A tryptophan in a loop marks one side of the site that this nanobody occupies on its target, a DUF4406 domain-containing protein from Peptoniphilus. All structures and binding outcomes described here are computed predictions, not measurements.

The target sequence is: MHKWIESELFNFILNYYEKTKKLPKVFLSGAITERITTYKKYFREAEQLFEEIGVEVYNPSEIDVKTPWDDAMEKTISELSSCDFMYILKNWENSKGVKIEIDKAKELNIPVFCQ

The starting nanobody, numbered sequentially along its chain, is: EVQLQASGGGLVQAGGSLRLSCAASGRTSSIYEMAWFRQAPGKEREFVTAINLRSGSTSYTDSVKGRFTISRDNAKNTVYLEMNSLKPEDTAVYYCATTSLISFRPPTHEVFYDYWGQGTQVTVSS

The starting interface is built from CDR3. Binder His109, Val111 and Phe112 gather around the tryptophan, target Trp92, while binder Leu101, Ile102 and Phe104 lie along the target's C-terminal strand and neighbouring helices. Salt bridges join binder Arg105 to target Glu6 and Glu8, and binder Asp114 to target Lys106.

The first variant makes the binder changes Phe104→Leu and Pro106→Val. Phe104 rests against target Glu8, Phe12 and Phe113, whereas Pro106 has no lasting contact. Introducing the pair is predicted to lower binding sharply. No reliable pose emerges, so contacts cannot explain the loss, and the starting design stays.

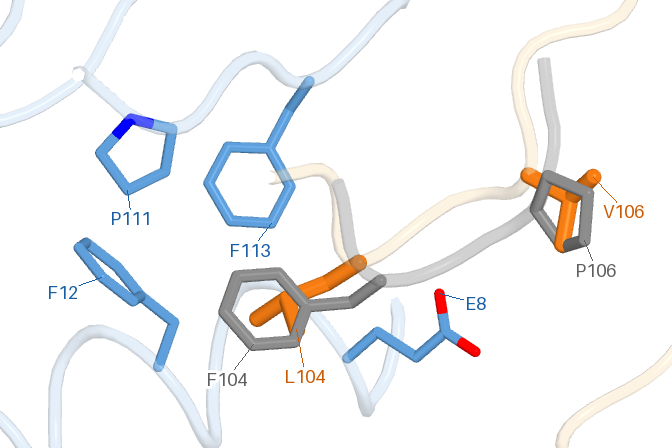
Phe104→Leu and Pro106→Val, with old side chains in gray, new ones in orange, and target Glu8, Phe12, Pro111 and Phe113 in blue. Dashes in these pictures mark polar contacts in a single prediction; a bond that most other predictions lack is treated as absent in the text.

Pro107→Leu alters a CDR3 residue that makes no steady contact with the target. The prediction places it above the starting design, and it is kept. Leu107 also stays clear, but binder Arg105 now packs against target Glu8, suggesting that removing the proline lets the loop settle differently.

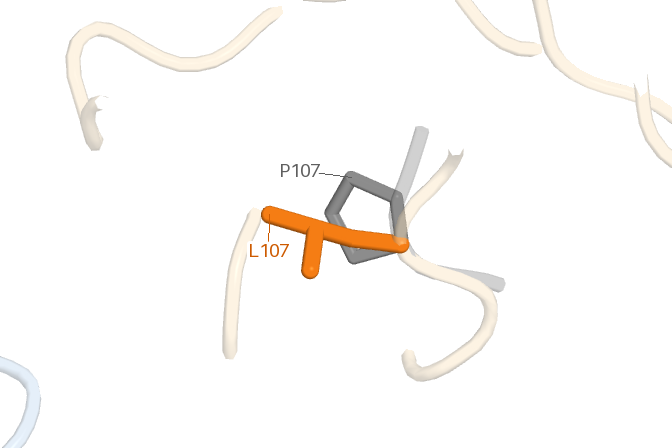
Pro107→Leu, with no target residue near enough to draw.

Arg105→Gly removes the side chain that lies against target Glu6 and Glu8 and pairs with their charges. Predicted binding is about flat, and arginine is retained. Glycine only grazes Glu8, so the salt bridges seem to add little, perhaps because water competes for these charged groups.

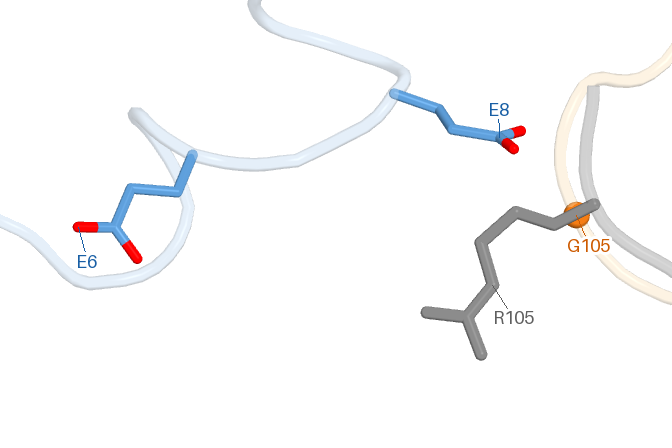
Arg105→Gly beside target Glu6 and Glu8.

Val111→Ala trims a side chain that touches target Trp92 and Lys99. The change is expected to leave binding essentially intact, and is not adopted. Alanine reaches both residues, which implies that valine's extra methyl groups contribute little.

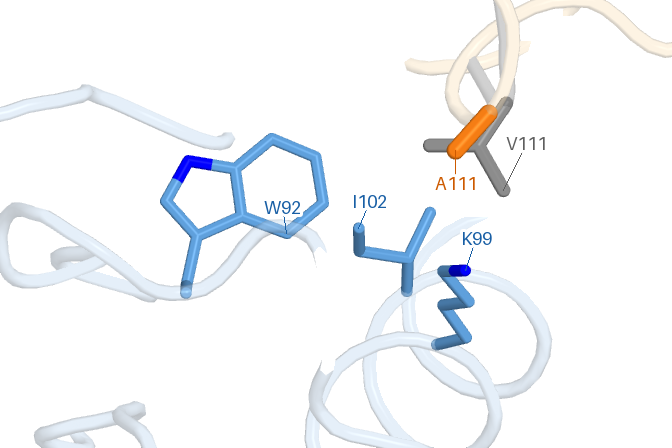
Val111→Ala with target Trp92, Lys99 and Ile102.

The next variant combines Ile102→Leu with Phe104→His. Binder Ile102 contacts target Asn109 and Pro111 and shares a backbone hydrogen bond with Val112; binder Phe104 meets target Glu8, Phe12, Pro111 and Phe113. Modelling ranks the pair far below the best design so far, with no dependable placement. Altered branching along the strand or a more polar ring could be responsible.

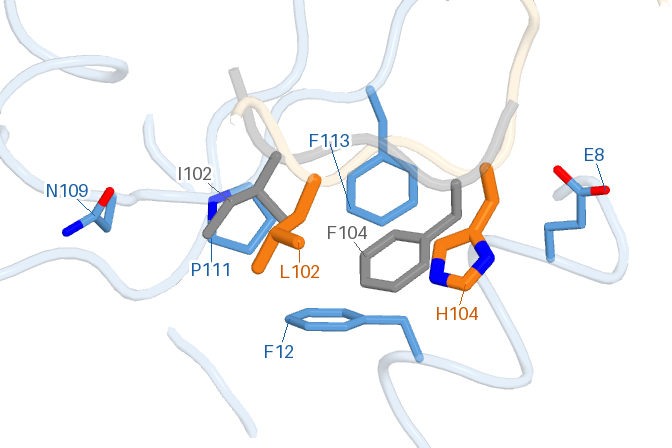
Phe104→His and Ile102→Leu among target Glu8, Phe12, Asn109, Pro111 and Phe113.

Arg105→Gly and Val111→Ala are then made together, shortening the partners of target Glu6 and Glu8 and of target Trp92 and Lys99, respectively. Computed binding is roughly unchanged, and neither is carried forward. Glycine has no persistent contact, while alanine keeps valine's partners. The rest of the loop apparently suffices to hold the interface.

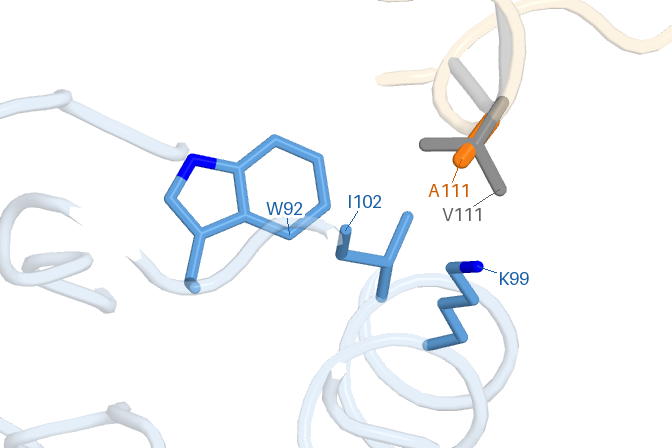
Val111→Ala near target Trp92, Lys99 and Ile102.

Leu101→Ile comes with Phe104→Tyr. Leu101 sits against target Ala105, Lys106 and Val112, and Phe104 occupies the patch around target Phe12 and Phe113. These changes are predicted to weaken binding greatly and are dropped. The pose is uncertain; the branched isoleucine may fit poorly, or the tyrosine hydroxyl may be costly to bury.

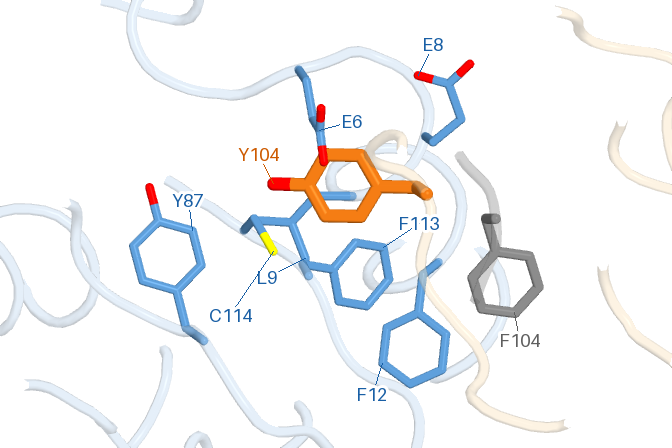
Phe104→Tyr laid onto the earlier design's pose, near target residues including Glu8, Phe12, Tyr87 and Phe113.

Phe104→Leu and Pro106→Val return, now alongside Leu107. Beforehand, Phe104 touches target Glu8, Phe12, Pro111 and Phe113, and Pro106 has no steady partner. The prediction puts this variant above the best design so far, and both changes are kept. Leu104 gives up Glu8 but packs against target Val112 and forms a backbone hydrogen bond with it. Val106 stays off the target, while binder Arg105 gains contact with target Phe113 and a hydrogen bond to the Cys114 backbone. The loop appears to follow the strand more closely. Since the same pair fares badly with Pro107 present, its benefit evidently depends on the neighbouring residue.

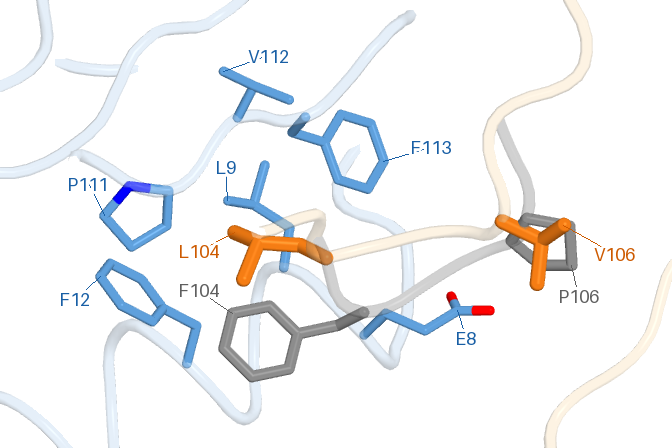
Phe104→Leu and Pro106→Val with target Glu8, Leu9, Phe12, Pro111, Val112 and Phe113.

Leu101→Phe and Leu104→Tyr put rings in place of leucines that face target Ala105, Lys106 and Val112, and the target's Phe12 patch, respectively. Predicted binding is down steeply, and the leucines stay. No convincing complex forms, possibly because one or both rings crowd the loop away from the strand.

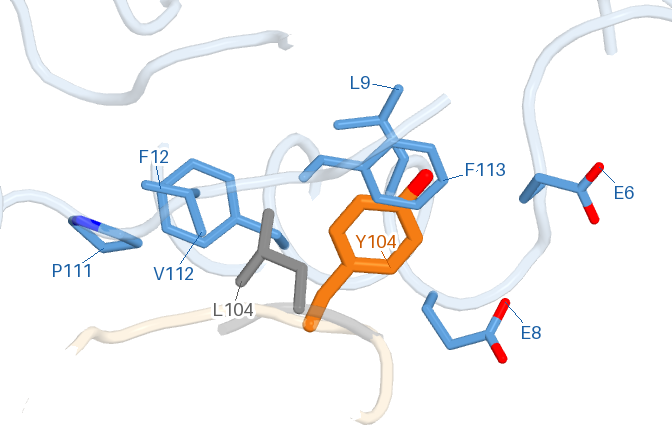
Leu104→Tyr laid onto the earlier design's pose, near target residues including Phe12, Val112 and Phe113.

Leu104→Phe is paired with Val111→Ala. Leu104 is hydrogen-bonded through its backbone to target Val112, and Val111 leans on target Trp92 and Lys99. Making both changes is expected to reduce binding markedly, so they are discarded. Phe104 regains target Glu8 but loses the packing and hydrogen bond with Val112; Ala111 loses Lys99, and binder Arg105 leaves target Phe113. The ring is the likelier cause, given the earlier tolerance of alanine, although this variant does not separate them.

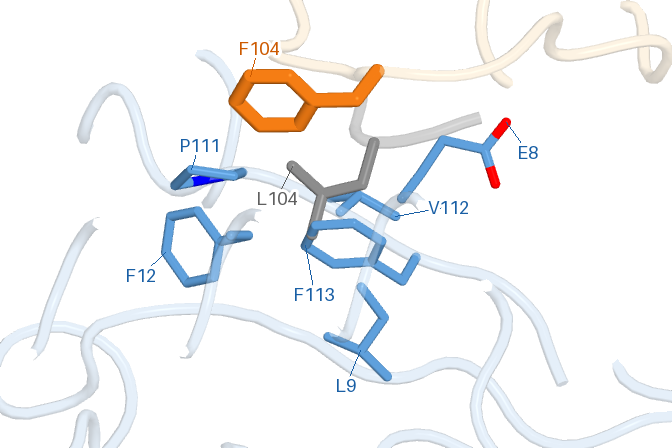
Leu104→Phe against target Glu8, Leu9, Phe12, Pro111, Val112 and Phe113.

Glu33→Asp in CDR1 and Ser55→Thr in CDR2 replace residues with no regular target contact. The computed ranking is above the best design so far, and both are carried forward. Neither new residue engages the target, yet binder Leu104 now reaches target Phe85. An indirect shift of CDR3 is possible, but the contacts do not reveal how, or through which change.

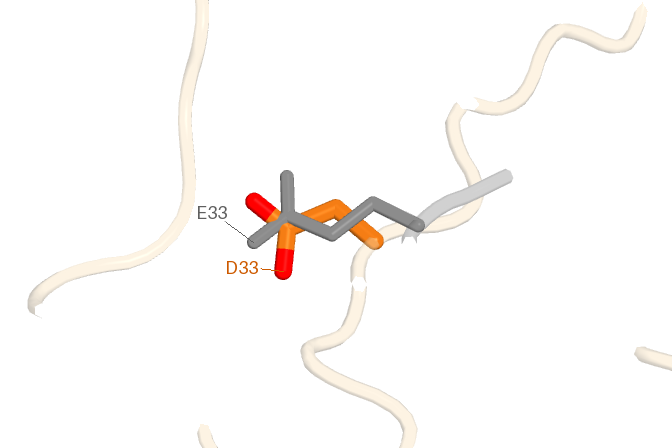
Glu33→Asp, with no target residue close enough to show.

Leu104→Ala shortens the side chain lodged among target Phe12, Phe85, Pro111, Val112 and Phe113. Modelled binding falls heavily, and leucine remains. The variant finds no settled pose, probably because a methyl group cannot fill this hydrophobic pocket.

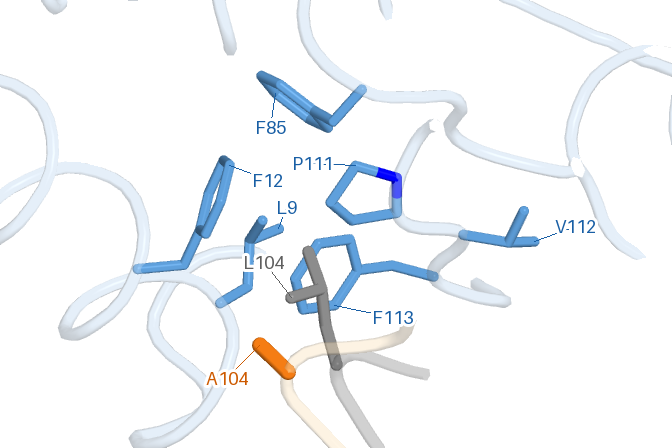
Leu104→Ala amid target Leu9, Phe12, Phe85, Pro111, Val112 and Phe113.

Binder Ile102→Thr and Asp114→Glu follow. The isoleucine covers target Asn109 and Pro111, and the aspartate forms the salt bridge with target Lys106. Together they are predicted to lower binding severely and are not kept. Without a trustworthy pose, lost hydrophobic contact cannot be distinguished from a longer acid fitting poorly.

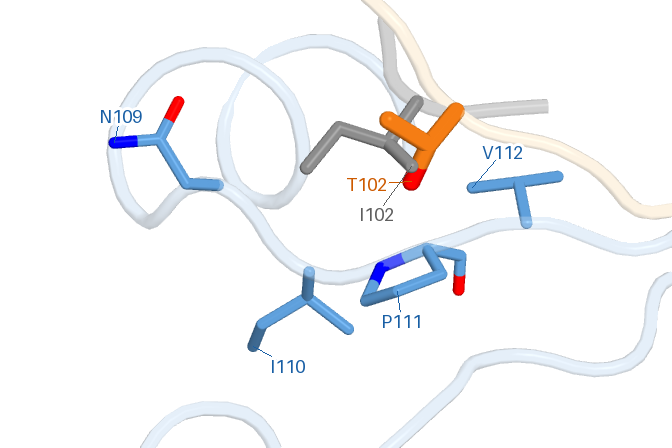
Ile102→Thr laid onto the earlier design's pose, beside target Asn109, Ile110, Pro111 and Val112.

Ser100→Asp changes a CDR3 residue that just brushes target Lys106, and Leu104→Gln changes the occupant of the pocket. The prediction sets this variant far below the best design so far, with no well-defined complex. Burying an amide among phenylalanines is a plausible cause, though the added charge may also matter.

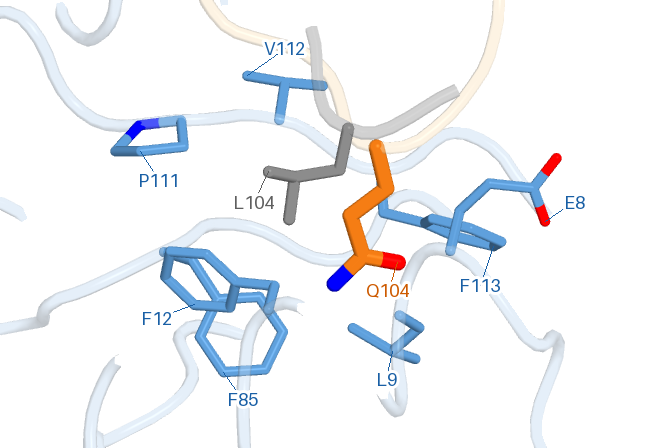
Leu104→Gln laid onto the earlier design's pose, near target residues including Phe12, Phe85 and Phe113.

Leu101→Gly removes the side chain against target Ala105, Lys106 and Val112, while Asp114→Arg reverses the charge facing Lys106. Expected binding is down by a wide margin, and the variant is set aside. Its placement is unresolved, but lost packing, a looser backbone and charge repulsion could each contribute.

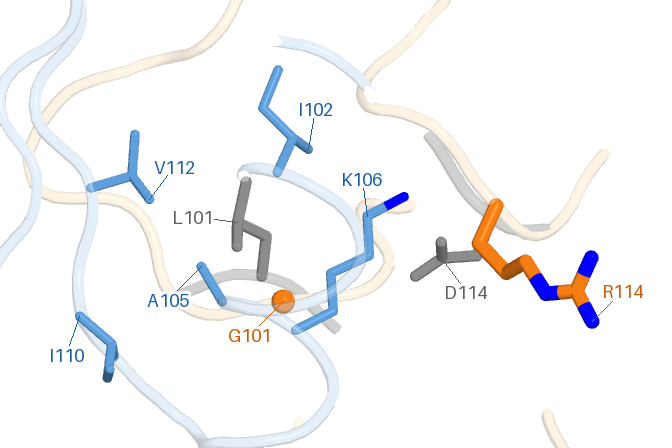
Leu101→Gly and Asp114→Arg laid onto the earlier design's pose, with target Ile102, Ala105, Lys106, Ile110 and Val112.

Leu104→Ile moves the branch point of the side chain held by target Phe12, Phe85, Pro111, Val112 and Phe113. Introducing it is predicted to raise binding, and it is kept. Isoleucine preserves those contacts and the backbone hydrogen bond, and adds target Glu8 and Leu9. Its shape seems to reach the helix without disturbing the pairing with the strand.

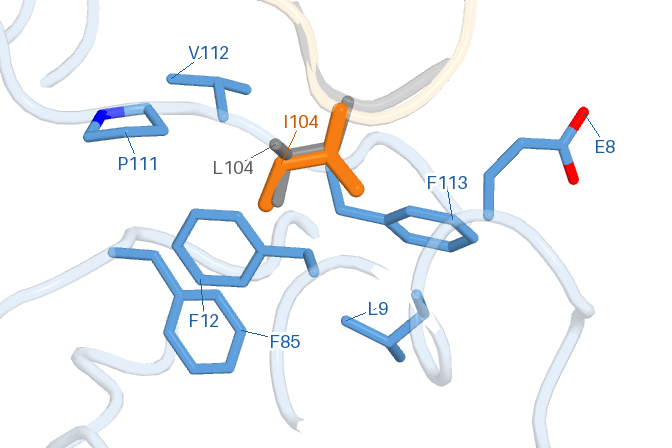
Leu104→Ile with target Glu8, Leu9, Phe12, Phe85, Pro111, Val112 and Phe113.

This last variant is the best overall, with a confidently modelled interface and predicted binding far above the start. It carries Glu33→Asp, Ser55→Thr, Phe104→Ile, Pro106→Val and Pro107→Leu.

Its sequence is: EVQLQASGGGLVQAGGSLRLSCAASGRTSSIYDMAWFRQAPGKEREFVTAINLRTGSTSYTDSVKGRFTISRDNAKNTVYLEMNSLKPEDTAVYYCATTSLISIRVLTHEVFYDYWGQGTQVTVSS

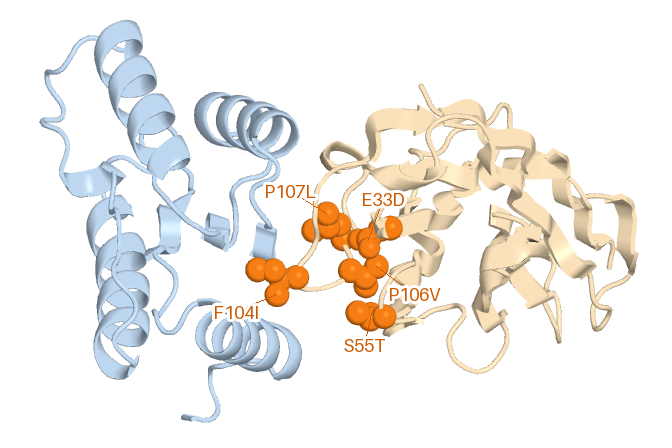
The final complex, with the target pale blue, the binder pale orange and side chains that differ from the start as orange spheres.

The predictions favor a CDR3 whose backbone pairs with target Val112 through binder positions 102 and 104. With Val106 and Leu107 replacing the prolines, position 104 prefers a medium-sized aliphatic side chain, isoleucine ahead of leucine, in the pocket lined by target Phe12, Phe85 and Phe113. Alanine appears too small, and every variant placing histidine, tyrosine or glutamine there, or restoring phenylalanine, fares badly, though each carries a second change.

Around this core, the favored designs keep hydrophobic binder Leu101 and Ile102, and acidic Asp114 opposite target Lys106, although the evidence again comes from paired changes. Binder His109 and Phe112 pack against target Trp92 but are never varied, while positions 105 and 111 tolerate smaller residues in the earlier loop. What the predictions chiefly discourage is leaving the pocket underfilled, placing polar groups in it, or adding bulk that could lift the loop off the strand.